# A helical minibinder at the surface of VapI

The starting design was an 87-residue helical minibinder set against VapI, a bacterial plasmid maintenance antidote protein with an XRE-type helix-turn-helix domain. Every structure and every effect on binding described here was computed, not measured.

Target: MITKRRPRHPGALIKRQYLEPLGMTITELGDVLGVSRKTVSELVNEQAGVSPLMAIRLAKAFQTSPELWLNLQQKYDLWNAVQESESLNDISPVNLQTC

Starting binder: HYLTPEELREKFRALILEYAEKFRDVDDMSDAERERLIEELTRRIRAYFDLAWAGASPEDRRRVMTYFRQAQTQVIKLSEIFPIDLP

The binder's third helix lay across the target's Leu13, Gln17, Tyr18, Pro21, Leu22, Phe62, Leu68 and Leu72, a mostly nonpolar surface. Its second helix and the end of its first faced a basic patch formed by the target's Arg5, Arg8 and Arg16. Each candidate was compared with its parent, the best design up to that point.

## The second helix

The first candidate changed Glu35 to Asp, which was expected to leave binding about the same. The glutamate had formed salt bridges with the target's Arg8 and Arg16, whereas the shorter aspartate only grazed Arg8. The binder's Ser79 and Glu80 made new polar contacts with that arginine, perhaps compensating. The starting design remained the parent.

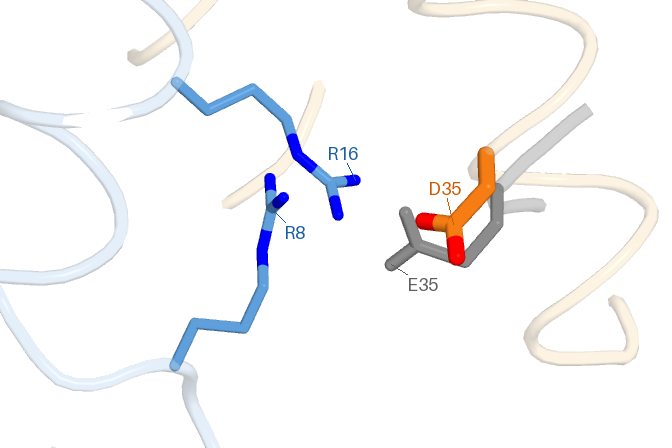
Glu35 to Asp, with the old side chain gray, the new one orange and the target's Arg8 and Arg16 blue. In every panel, a dashed line is a polar contact in that particular model; the description keeps to bonds found in a majority of the models.

Ile38 to Leu with Thr42 to Leu was predicted to make a far poorer binder. Both original residues had lain at the fringe of the interface near the target's Gln17. The candidate could not be placed reliably on the target, so no contacts explained the loss, and the pair was dropped.

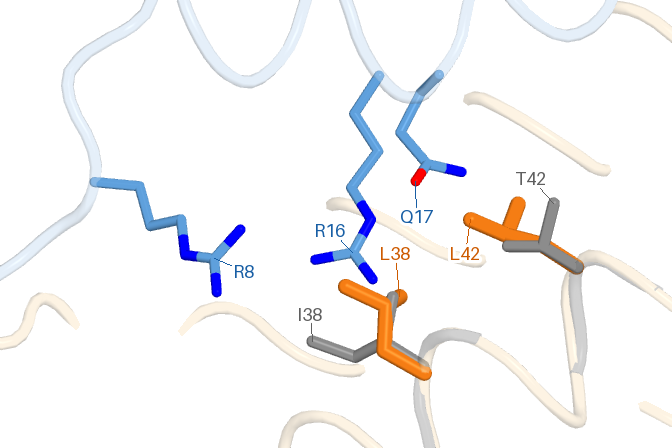
Ile38 to Leu and Thr42 to Leu, overlaid on the parent's pose beside the target's Arg8, Arg16 and Gln17.

Asp31 to Tyr, with Thr66 to Gln in the third helix, probably lowered the modelled affinity. The tyrosine gave up a salt bridge to the target's Arg5 and instead leaned on and hydrogen bonded to Arg8, while binder position 66 stayed peripheral. Removing an acid from a basic patch may have been costly, but neither substitution was tested alone, and neither was kept.

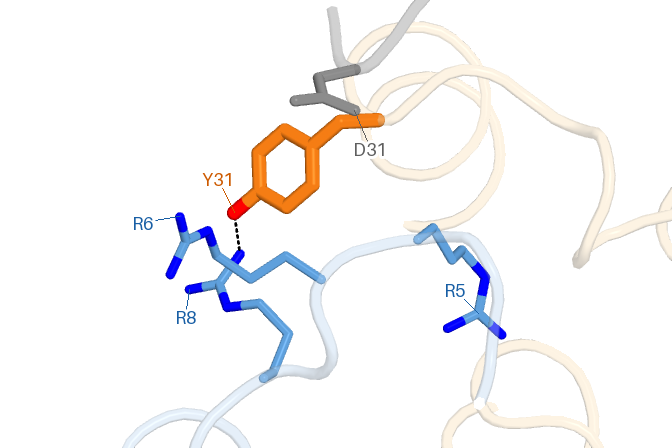
Asp31 to Tyr beside the target's Arg5, Arg6 and Arg8.

## The third helix and the nonpolar surface

Arg69 to Ile was expected to strengthen binding greatly. The arginine had rested against the target's Tyr18 and Phe62 and hydrogen bonded to Gln63. Isoleucine settled against the target's Leu22 and Phe62, and the binder's Met65 also reached that leucine. A compact hydrocarbon probably suited this oily spot better than a long, charged side chain that is costly to strip of water. This candidate became the parent.

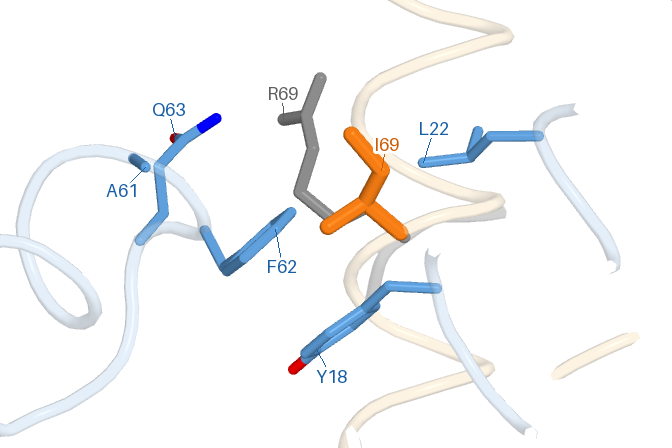
Arg69 to Ile among the target's Tyr18, Leu22, Phe62 and Gln63.

Ile76 to Val, with Arg34 to Phe in the second helix, was predicted to give a poorer binder. Isoleucine had spanned the target's Leu13, Gln17, Tyr18 and Leu72; valine, one carbon smaller, lost Leu13 and Tyr18. The phenylalanine still lay against the target's Arg5. Thinner packing was a plausible cause, although the pairing left it unproven, and the parent stood.

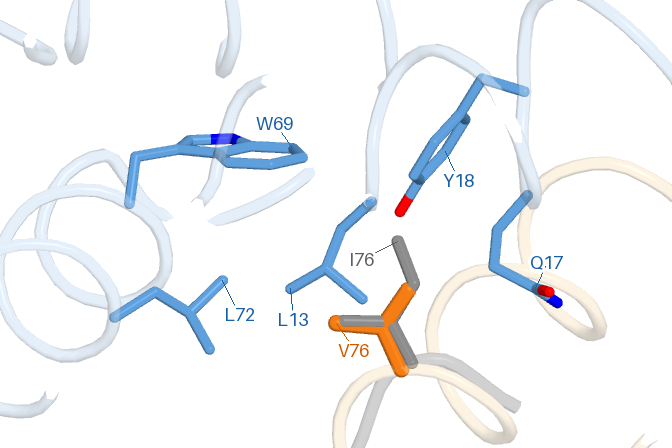
Ile76 to Val among the target's Leu13, Gln17, Tyr18 and Leu72.

Gln72 to Asn, with Ile81 to Gly in the following loop, probably raised the computed affinity. Asparagine kept the hydrogen bond to the target's Gln17 and the packing against Gln17 and Tyr18, but no longer reached Pro21. Binder position 81 only skimmed the target's Lys75, before and after. Farther off, the binder's Asp27 and Glu35 gained salt bridges while Asp31 lost one. The local contacts offered no clear explanation, and neither substitution could be credited alone. Both were carried forward in the new parent.

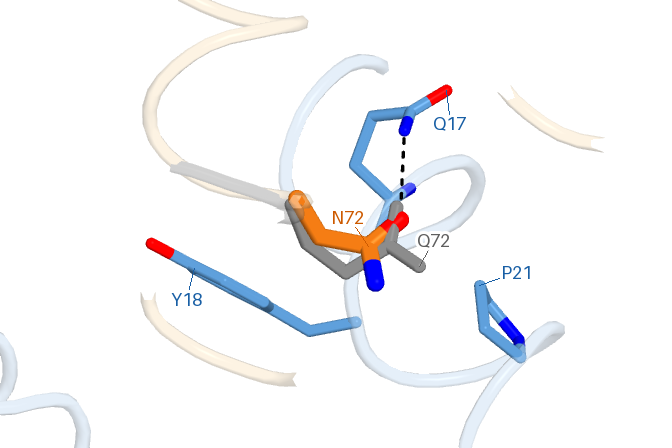
Gln72 to Asn beside the target's Gln17, Tyr18 and Pro21.

Ile76 to Val, now with Phe82 to Thr in the loop, was expected to weaken binding. Valine again lost the target's Tyr18. The phenylalanine ring had covered the target's Asn71, Leu72 and Lys75, whereas threonine scarcely reached Lys75. Both substitutions removed nonpolar bulk, so either could have been responsible, and both were discarded.

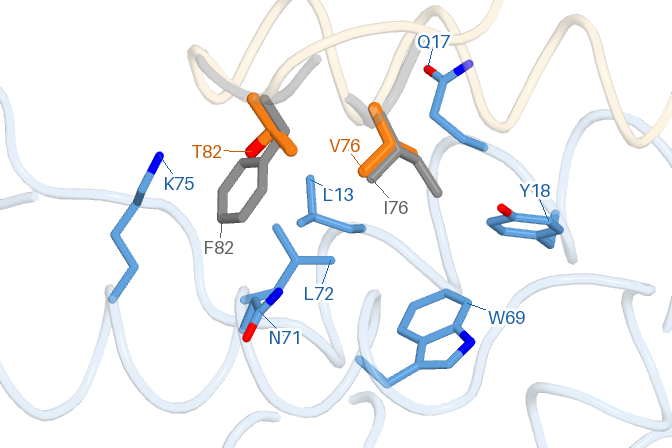
Ile76 to Val and Phe82 to Thr with the target's Leu13, Gln17, Tyr18, Asn71, Leu72 and Lys75.

## Around the basic patch

Val26 to Arg, in the first helix, was predicted to leave the binder about as good as its parent. The valine's backbone had hydrogen bonded to the target's Arg5, and the new arginine found no lasting partner. The binder's Asp31 took over from Asp27 in pairing with that target arginine, which may have cushioned the change. The parent was retained.

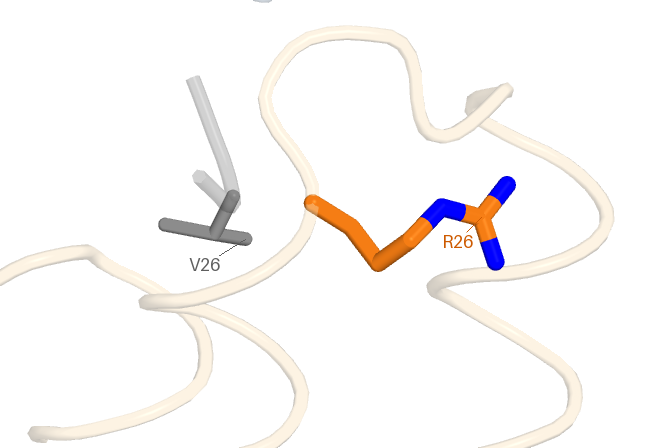
Val26 to Arg, with the parent overlaid on the candidate's pose and no target residue near enough to draw.

Arg34 to Asp probably did not alter the modelled affinity. The binder's arginine had held a positive charge close to the target's Arg5 and Arg8, and aspartate formed salt bridges with both. However, the binder's Glu35 lost its own bridges, suggesting that neighbouring acids traded partners for little net gain. The substitution was not kept.

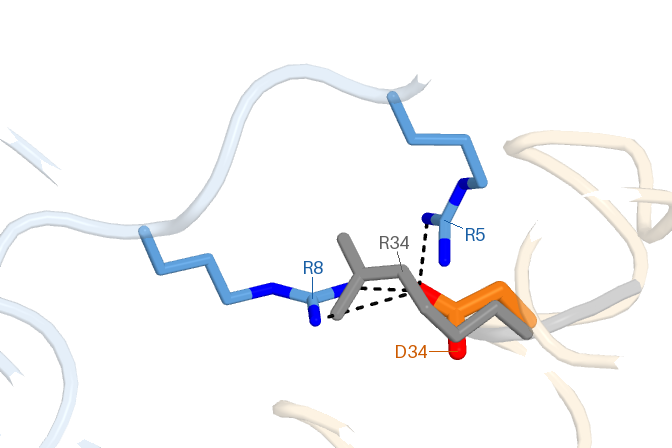
Arg34 to Asp beside the target's Arg5 and Arg8.

Asp27 to Lys in the first helix, with Glu39 to Met in the second, was expected to make little difference to binding. The aspartate had touched the target's Thr3 and paired with Arg5 and Lys75, and the lysine held none of these. Methionine gained packing against the target's Arg16, and the binder's Asp31 again supplied a salt bridge, possibly offsetting the loss. Neither substitution was adopted.

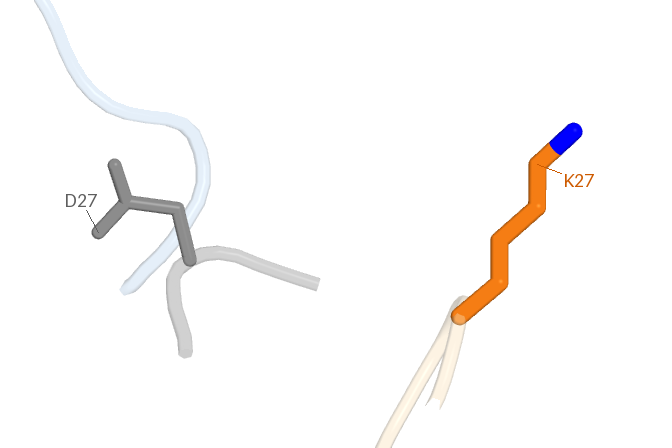
Asp27 to Lys, with the parent overlaid on the candidate's pose and no target residue within drawing range.

Arg34 to Val, with Phe68 to Leu in the third helix, gave a binder predicted to match the parent, which stayed in place. Valine kept contact with the target's Arg5 without the like charge. The leucine held the target's Leu22 but lost Pro21, which the binder's Asn72 picked up. Small gains and losses may have cancelled.

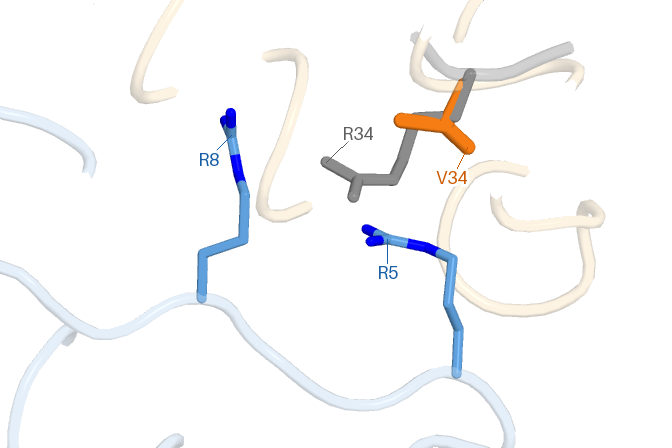
Arg34 to Val beside the target's Arg5 and Arg8.

Glu35 to Asp, tried on this later parent, probably left the computed affinity unchanged. The shorter acid kept the salt bridge to the target's Arg8 but lost the one to Arg16. As in the first candidate, the reach of glutamate seemed dispensable, and the parent was retained.

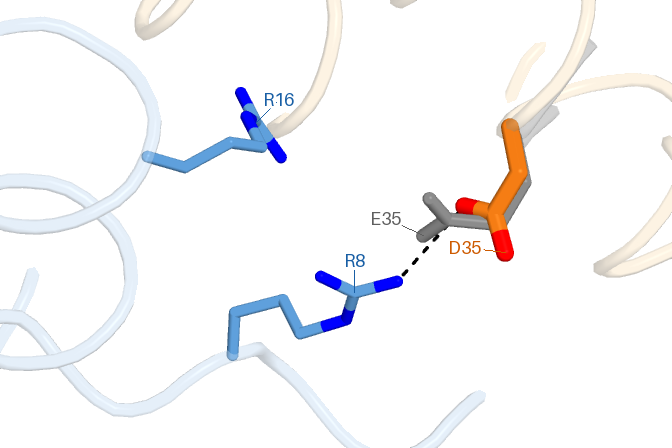
Glu35 to Asp beside the target's Arg8 and Arg16.

Asp27 to Glu, with Ser79 to Asp in the third helix, was expected to leave binding much as it was. The glutamate lost the aspartate's hold on the target's Thr3, Arg5 and Lys75. The binder's Asp79, replacing a serine with little contact, bridged to the target's Arg8 and Arg16, while the binder's Glu35 let go of the latter. Charge pairs again appeared to move around without adding up, and the candidate was set aside.

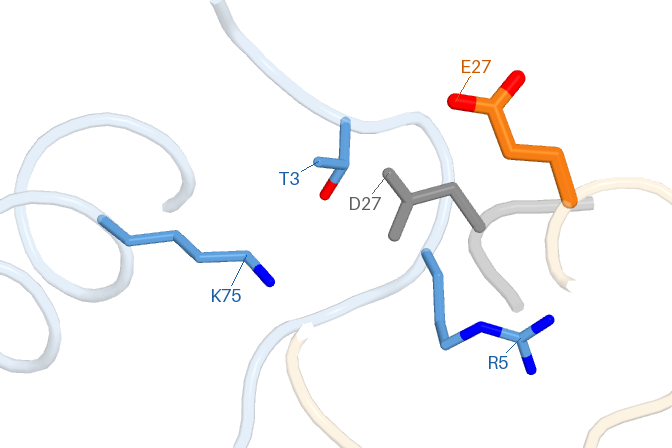
Asp27 to Glu near the target's Thr3, Arg5 and Lys75.

## Polar contacts of the third and first helices

Thr73 to Val in the third helix, with Asp28 to Gln in the first, was predicted to yield a poorer binder. Threonine had hydrogen bonded to the target's Tyr18. Valine, similar in shape but lacking the hydroxyl, touched the target's Thr64 instead, and the binder's Ile69 and Asn72 shifted their packing. Since the binder's Asp28 had only brushed the target's Lys4, the lost hydrogen bond was the likelier cause, though it was not isolated. The pair was dropped.

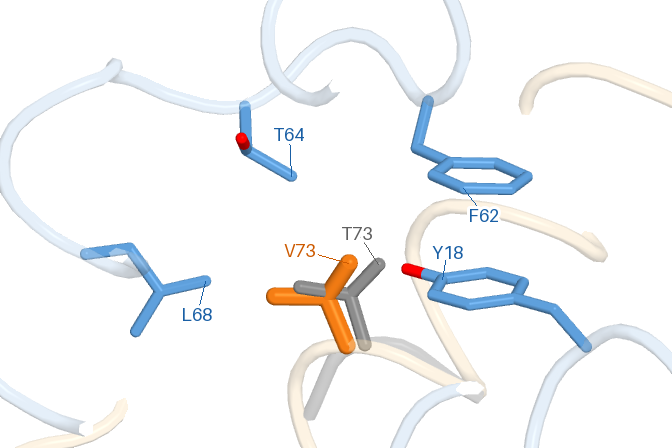
Thr73 to Val among the target's Tyr18, Phe62, Thr64 and Leu68.

Glu80 to Gln in the third helix, together with Glu35 to Asp, probably did not shift the modelled affinity. Glutamine lost the contacts with the target's Arg5 and Arg8 but kept packing against Leu13 and Leu72 and a backbone hydrogen bond to Lys75. The binder's Asp35 made no salt bridge. Packing may therefore have mattered more than charge at binder position 80. The parent stood.

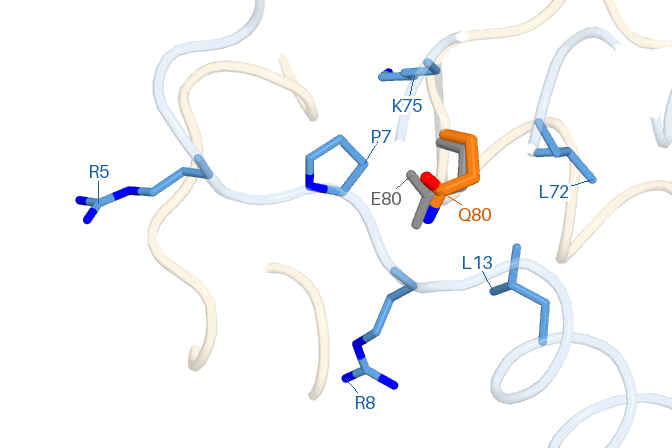
Glu80 to Gln among the target's Arg5, Arg8, Leu13, Leu72 and Lys75.

Val26 to Leu was expected to leave binding about the same. This binder position hydrogen bonded to the target's Arg5 through its backbone both before and after, so the larger side chain presumably had little to add. It was not carried forward.

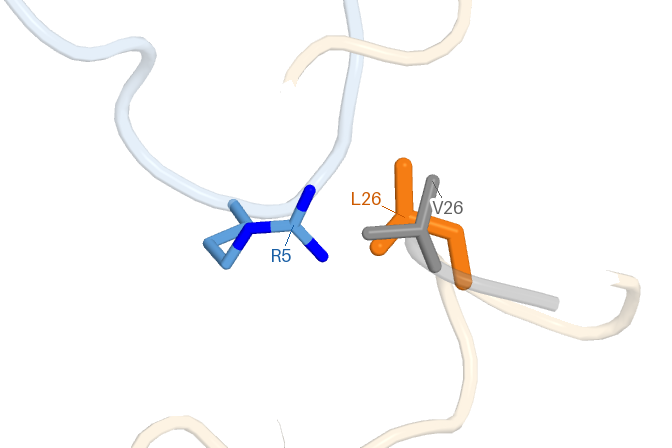
Val26 to Leu beside the target's Arg5.

## The whole interface

The best design overall carried Arg69 to Ile, Gln72 to Asn and Ile81 to Gly. It was predicted to bind far better than the start, and its interface was modelled with confidence.

Final binder: HYLTPEELREKFRALILEYAEKFRDVDDMSDAERERLIEELTRRIRAYFDLAWAGASPEDRRRVMTYFIQANTQVIKLSEGFPIDLP

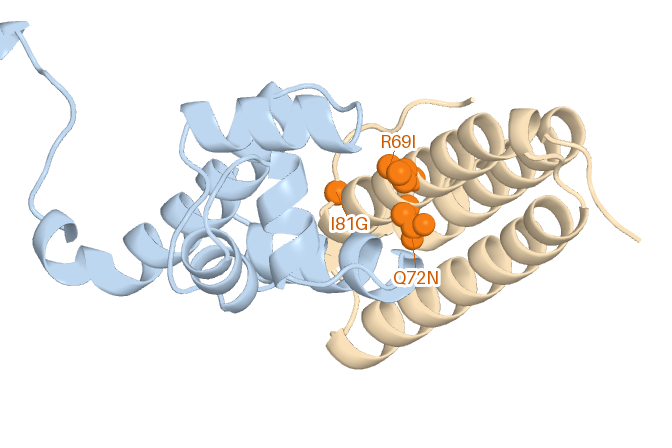
The final complex, with the target pale blue, the binder pale orange and the side chains that differ from the start as orange spheres.

Above all, the predictions favored a third helix fitted closely to the target's nonpolar surface. The clearest preference was for isoleucine over arginine at binder position 69, against the target's Leu22 and Phe62. Paired substitutions suggested keeping the bulk of the binder's Ile76 and Phe82, and the Thr73 hydroxyl for the target's Tyr18. They also favored a short amide at binder position 72, facing the target's Gln17, together with glycine at 81.

The basic patch was more forgiving. Binder acids commonly paired with it, but adding more brought no predicted gain, and binder positions 26, 27, 34 and 35 each accepted alternatives. The predictions argued against charge or reduced bulk at the centre of the nonpolar surface, against tyrosine at 31 combined with glutamine at 66, and most strongly against leucines at both 38 and 42.